# Mutations in a minibinder against a Thermoprotei glycosyltransferase

## The starting design

The target is a glycosyltransferase from Thermoprotei, possibly a single domain of it, and the binder has 79 residues. All structures and binding effects described here are computed, and none has been measured.

Target sequence: MVILRGSRVKGDEVALEVLRNVNKKVPIHVVFVGGKSLVRHYSKTIGFDFEYSVFSNVSDEVLAKLYSSSDVFLHTSYAESFGLPPLEAMACGTPVVMTDNKGSRDYAIDGFNALISQPGDVKSLSDNLLKVIQDDKLRERMIENGLETAKKFTWAKTVENFEKALKEIN

Starting binder sequence: EFFRKLFRKGKVKIIARRLINRNGDSFFLAALYFNDKAISAGIIDTDDDDEVLSLLNELKEKIKSLFPGLEIVEVKIVQ

The two are predicted to dock like this:
């Protein structure tokens, strides 16, 4: 599963190159979440050699089902303020292959709940994606560890940390 | 100092969404947005929508008290 966001900072072209690299070694079906026009644009400009489905304007219920029914979530942004989609995927029980986008450092741990590459590192992302696709035991461990990570990332702790920061302002 | 400078003006949203994990457990993921960018998030483990709204509004009131220059645009549950 991939979310397309239509910008270089969000890493759409990196994700597509990774998906093509992996599809050369193992047949994949890509689930795109994002505008049909973005998928059409990339299909014409870059070309796809993999099977795919496109979901746009999805409800939150459908989005959660797409996460939980996917073998892996790929997130290739160069930078995020927080990085909600990898945490959402973890919370739904989806293995995550991602970049070190800085914003996700609060919860993402390489080799535990995600496989993490540097932004723009197509080879490392491709190798990591291939590992998750081909190793059922790795996927099972990442599912369990991702669910545990989400469970510990409570709103109560978020509010408490925010309050501590507010006291420092005063 | 950092938060005061960052949050002097801007638009705030506090949004929760219901998620279902692979095991079928239902819960909420709540997020705090500043100028349409998520800056924080956390899980709320309950089935009670009113409890979720109460927790979101609690943070809203704290923000209003401490950062009166911020516009709170939206506090809701989606789905």
């Amino acid at each position: 599963m991939v979310i397309l966001r239509g910008s270089r900072v969000k890493g759409d072209e990196v994700a597509l190159e990774v998906l093509r690299n992996v599809n050369k070694k193992v047949p994949i079906h890509v689930v795109f979440v994002g505008g049909k026009s973005l998928v059409r644009h990339y299909s014409k400009t870059i070309g796809f050699d993999f099977e795919y489905s496109v979901f746009s304007n999805v409800s939150d219920e459908v989005l959660a089902k797409l996460y939980s029914s996917s073998d892996v979530f790929l997130h290739t942004s160069y930078a995020e303020s927080f990085g909600l989609p990898p945490l959402e995927a973890m919370a739904c029980g989806t293995p995550v292959v991602m970049t070190d986008n800085k914003g996700s450092r609060d919860y993402a741990i390489d080799g535990f709940n995600a496989l993490i590459s540097q932004p723009g590192d197509v080879k490392s992302l491709s190798d990591n994606l291939l590992k998750v696709i081909q190793d059922d035991k790795l996927r099972e461990r990442m599912i369990e560890n991702g669910l545990e990570t989400a469970k510990k990332f409570t709103w109560a702790k978020t509010v408490e940390n925010f309050e501590k920061a507010l006291k420092e302002i005063n | 100092e950092f938060f005061r400078k960052l949050f002097r003006k801007g638009k705030v949203k506090i949004i929760a969404r219901r998620l279902i994990n692979r095991n079928g457990d239902s819960f909420f993921l709540a997020a705090l947005y500043f100028n349409d960018k998520a800056i924080s998030a956390g899980i709320i483990d309950t089935d009670d929508d009113d409890e979720v709204l109460s927790l979101l509004n609690e943070l809203k009131e704290k923000i209003k008290s401490l950062f009166p220059g911020l516009e709170i645009v939206e506090v809701k549950i989606v789905q």

The binder lays its strands against target Phe82, Leu84, Glu88 and Cys92, and its third strand pairs with the target backbone at Phe153 and Trp155. Its second helix covers target Trp155, Phe162 and Leu166, while loop residue Arg22 reaches the backbone around target Ser68 and Gly93.

## I39M and A41G

In the binder's third strand, Ile39 grazes target Phe82, while Ala41 packs against that ring and hydrogen bonds through its backbone to Thr158. The variant is predicted to bind about as well as the starting design, which is retained. Met39 makes only light contact, and Gly41 loses the packing but keeps the hydrogen bond, which needs no side chain.

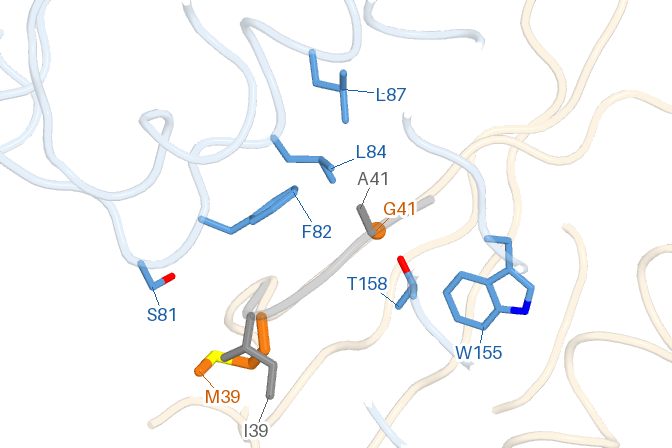
A41G and I39M near target Phe82 and Thr158, with old side chains in gray, new ones in orange and target residues in blue. Throughout, dashed lines are the polar contacts of just the one model drawn; the text goes by what most predictions agree on, which may be fewer bonds.

## A31M and Q79Y

Binder Ala31, in the second strand, rests on target Leu84, and the terminal Gln79 brushes Asp60 and Glu61. If tested, this pair should come out behind the starting design, and it is dropped. Met31 still meets Leu84, but binder Tyr33 loses its packing there, and Tyr79 adds little. Methionine may crowd the site, although neither mutation is isolated.

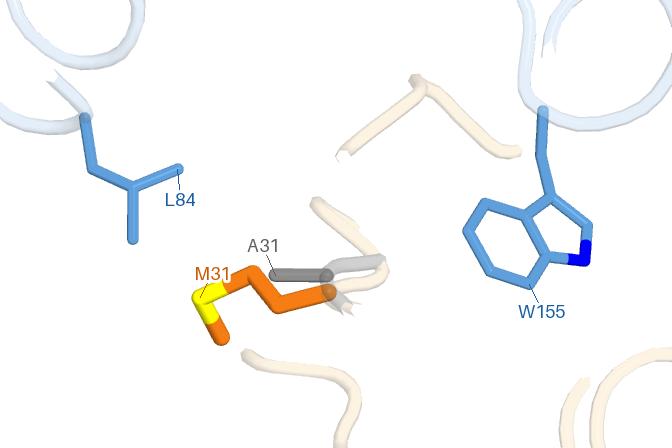
A31M beside target Leu84 and Trp155.

## N23R and A41I

Binder loop residue Asn23 lightly touches target Leu147, and Ala41 sits on Phe82. Carrying these mutations, the binder is expected to attach less firmly, so neither is kept. Arg23 packs on Leu147 but brings positive charge close to target Lys151. Ile41 reaches Leu84 and Leu87, while binder Ala31, Tyr33 and Ala38 all lose Leu84. Charge repulsion or displaced packing could be responsible.

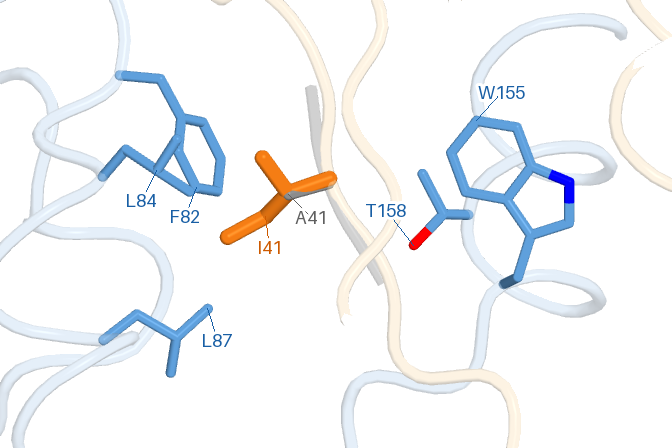
A41I among target Phe82, Leu84 and Leu87.

## A30G

Ala30, in the binder's second strand, packs against target Trp155. With glycine here, the binder is probably stronger, and this variant becomes the best design so far. Gly30 only skims Trp155 and Thr158, but binder Val12 gains target Phe162, Arg8 gains Asn170 and Arg22 packs on Ser68, while some other contacts lapse. Removing the methyl group may let the sheet settle differently around the bulky tryptophan.

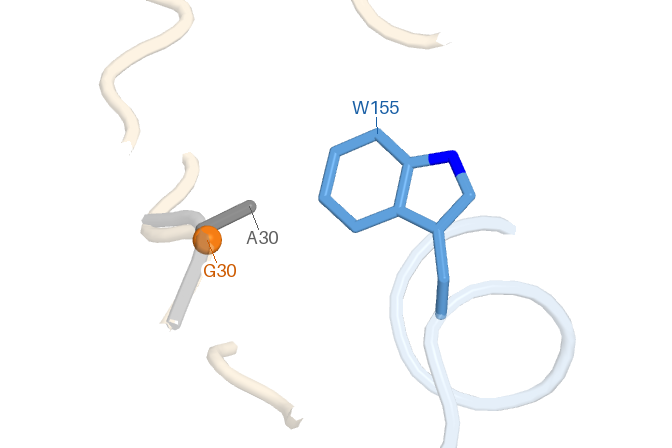
A30G next to target Trp155.

## L32F

Binder Leu32, on the same strand, contacts target Trp155, Thr158 and Phe162. According to the structural model, L32F leaves binding essentially unaffected, and leucine stays. The ring keeps Phe162 and trades the other partners for Leu166, apparently exchanging one hydrophobic fit for a comparable one.

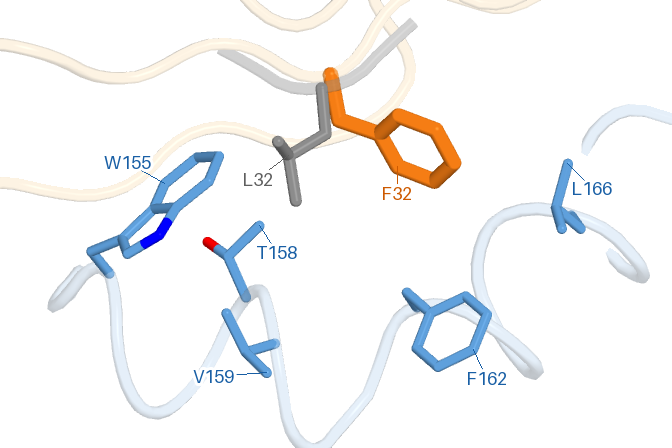
L32F with target Trp155, Phe162 and Leu166.

## R22T

Binder Arg22 hydrogen bonds to the backbone of target Ser68, Ser70 and Gly93. For the R22T variant, the predicted interface is weaker, and the mutation is discarded. Thr22 packs on Ser68 but forms none of those bonds, probably because it is too short to reach the backbone carbonyls.

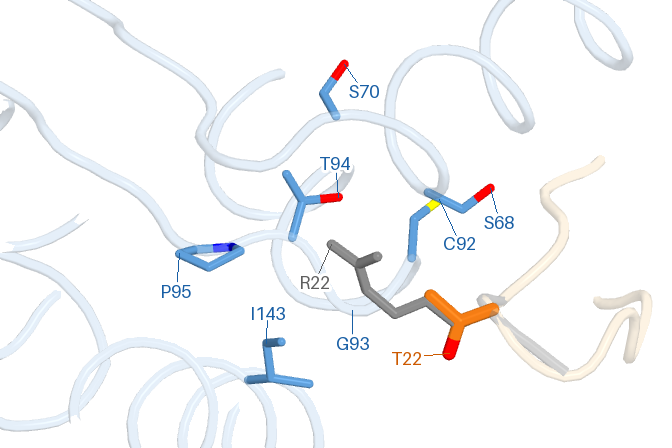
R22T near target Ser68, Ser70 and Gly93.

## K5W and R8L

Lys5, in the binder's first helix, has no persistent target contact, and Arg8, in the following loop, hydrogen bonds to target Asn170. This variant should come out level with the best design so far, and it is not adopted. Trp5 packs on target Lys167, while Leu8 loses Asn170 and only grazes Leu166. The changes may offset each other, or this edge may contribute little.

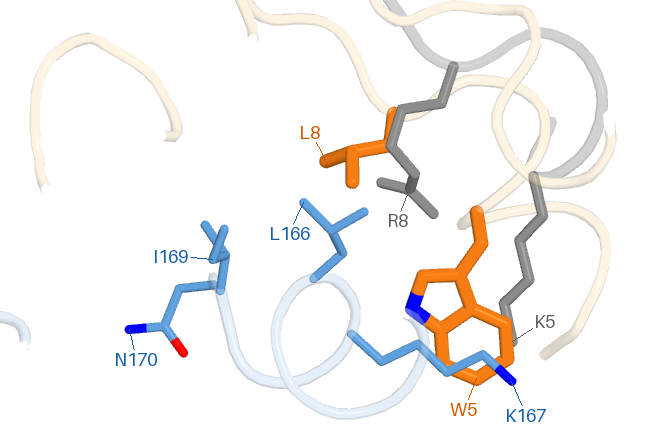
R8L and K5W beside target Leu166, Lys167 and Asn170.

## R22K

Lysine replaces binder Arg22, the residue bonded to the backbone of target Ser68, Ser70 and Gly93. The binder is expected to attach with about equal firmness, and arginine remains. Lys22 keeps the bonds to Ser68 and Gly93, suggesting that a long, positively charged donor is sufficient even without Ser70.

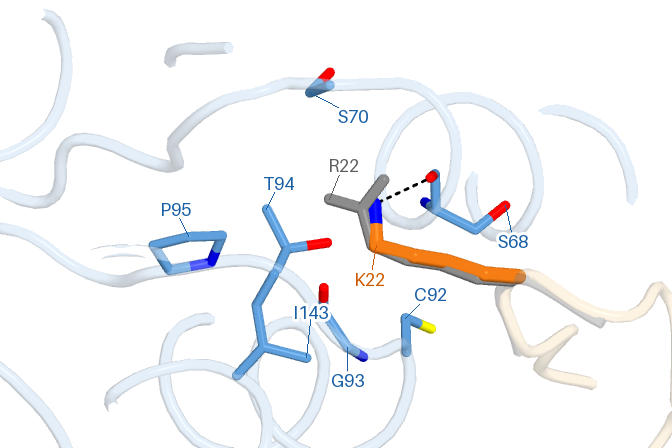
R22K near target Ser68, Ser70 and Gly93.

## F34P and I63Y

Binder Phe34, in the second strand, covers target Leu166 and Ile169, and Ile63, in the second helix, contacts Phe162. The variant is probably a weaker binder than the best design so far and is set aside. Pro34 meets Phe162 in place of its former partners. Tyr63 adds a hydrogen bond to target Glu163, against which binder Lys62 no longer packs. Proline removes a large hydrophobic surface and a backbone donor from a strand, a plausible cause, but the tyrosine may also contribute.

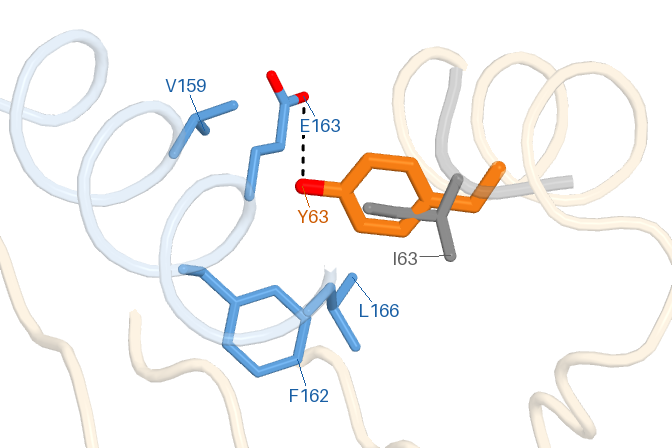
I63Y with target Phe162 and Glu163.

## R22F and S40A

Binder Arg22 bonds to the backbone around target Ser68 and Gly93, and third-strand Ser40 to that of Thr158. In the structural model, the pair decreases binding, and it is not carried forward. Both new side chains make only glancing contact, and neither can donate a hydrogen bond. The result agrees with R22T, so the separate cost of S40A is unknown.

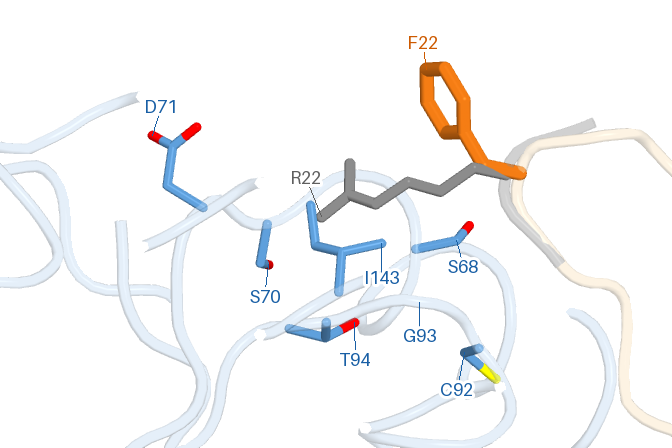
R22F near target Ser68, Cys92 and Gly93.

## Y33F

Tyr33, in the binder's second strand, lies in slight contact with target Leu84 and Phe162. The Y33F variant is predicted to bind much the same, and tyrosine is retained. Phe33 makes the same faint contacts, so the hydroxyl appears dispensable.

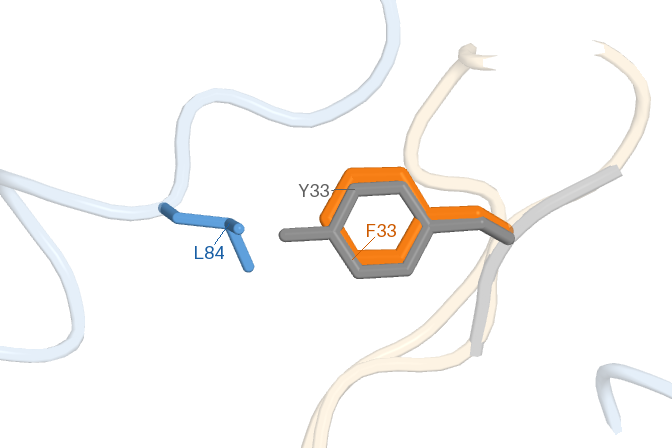
Y33F beside target Leu84.

## A38V and A41Y

In the third strand, binder Ala38 packs on target Leu84 and bonds through its backbone to Ser81, while Ala41 rests on Phe82. If tested, this pair should come out ahead, and it joins A30G in the best design so far. Val38 keeps Leu84, and Tyr41 extends across target Leu84, Leu87, Tyr107 and Phe153 while preserving the backbone bond to Thr158. Greater hydrophobic burial may explain the gain, but neither mutation can be credited alone.

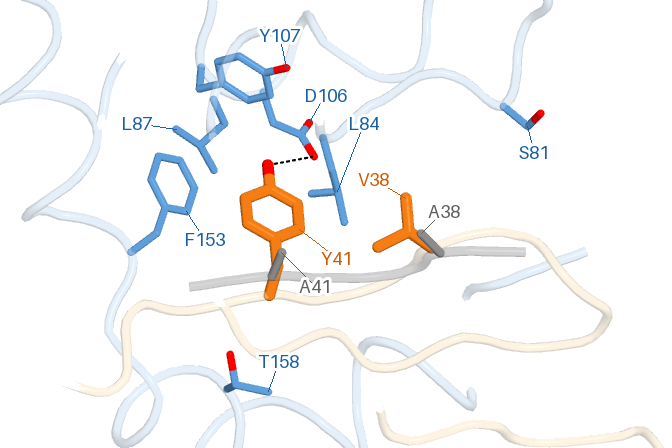
A41Y and A38V among target Leu84, Leu87, Tyr107 and Phe153.

## A31G and I39A

Binder Ala31 now only brushes target Leu84 and Trp155, whereas Ile39 packs on Ala165, Leu166 and Ile169. The binder is expected to attach far less firmly with these mutations, and both are rejected. Gly31 has no lasting target contact, and Ala39 reaches only Phe162. Lost cover over the target helix may contribute, as may a floppier strand with adjacent glycines at positions 30 and 31.

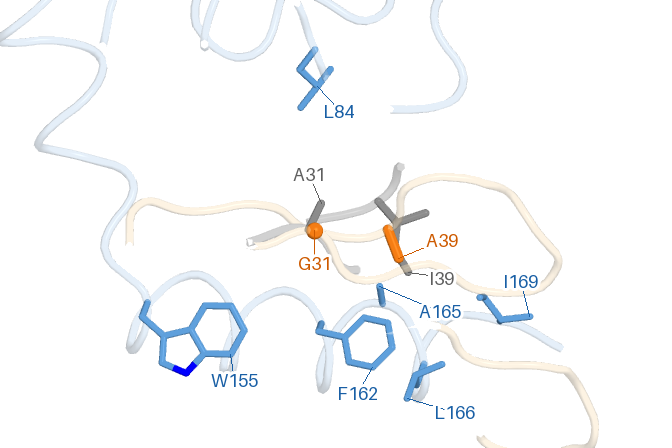
I39A and A31G with target Leu84, Phe162, Ala165, Leu166 and Ile169.

## L29M and Y41A

Binder Leu29, in the second strand, contacts target Leu84 and Glu88, and Tyr41 spans Leu84, Leu87, Tyr107 and Phe153. This variant is probably a stronger binder, and it becomes the best design so far. Met29 adds Leu87, and Ala41 returns to Phe82. In the first strand, binder Leu19 gains target Tyr67, and Ile20 pairs with the backbone of Ala64. Flexible methionine may take over some of the surface the tyrosine covered, though the two effects are not separated. The large ring is evidently not required in this setting.

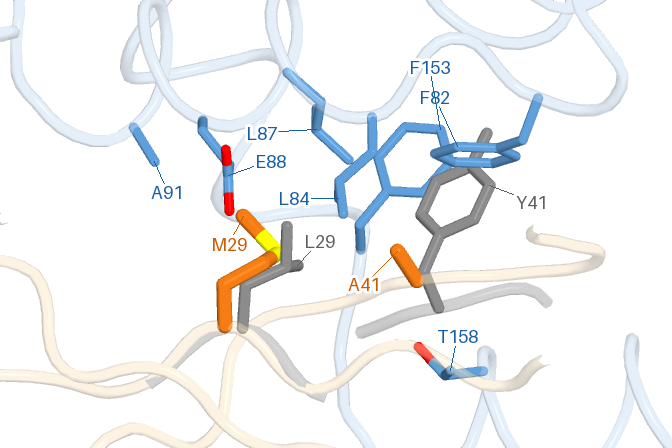
Y41A and L29M near target Phe82, Leu84, Leu87 and Glu88.

## I44L

Ile44, in the binder's third strand, lies against target Trp155. The structural model indicates that I44L leaves binding about the same, so isoleucine stays. Leu44 packs on the same ring, which seems to accept either isomer.

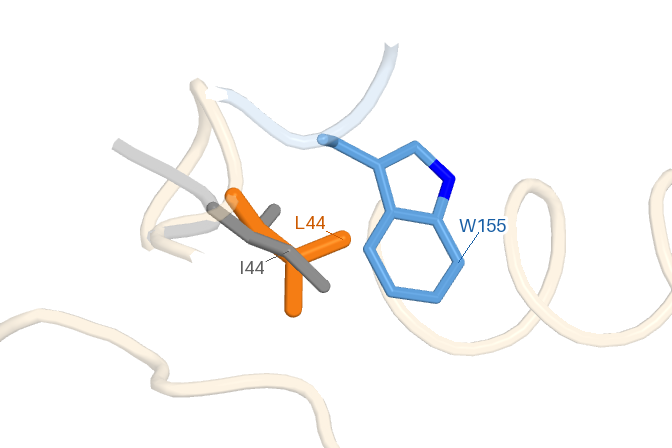
I44L against target Trp155.

## The final design

The best design overall carries L29M, A30G and A38V, with position 41 back at alanine. It is predicted to bind far better than the starting design, and its interface is modelled with confidence.

Final binder sequence: EFFRKLFRKGKVKIIARRLINRNGDSFFMGALYFNDKVISAGIIDTDDDDEVLSLLNELKEKIKSLFPGLEIVEVKIVQ

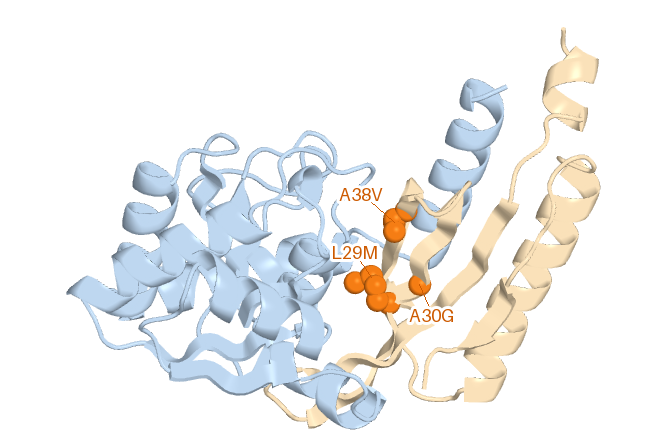
The final complex, with the target in pale blue, the binder in pale orange and side chains that differ from the start as orange spheres.

## What the target favors

The predictions favor hydrophobic cover over two target regions. Around target Trp155, Phe162 and Leu166, it comes from binder Leu32, Phe34, Ile39, Ile44 and the second helix, and similar side chains are tolerated at positions 32 and 44. Around target Phe82, Leu84 and Leu87, the favored set is binder Met29, Val38 and Ala41, whose individual contributions remain unresolved. Binder position 30 does better as glycine than as alanine, the only gain traced to a single mutation.

Backbone hydrogen bonds from the binder's first and third strands accompany this packing. Binder position 22 calls for a long, positively charged donor, arginine or lysine, facing the backbone of target Ser68 and Gly93.

The predictions argue against short or nonpolar residues at binder position 22. On the weaker evidence of paired mutations, they also discourage replacing Ala31, shrinking Ile39, putting proline at position 34 and placing positive charge near target Lys151.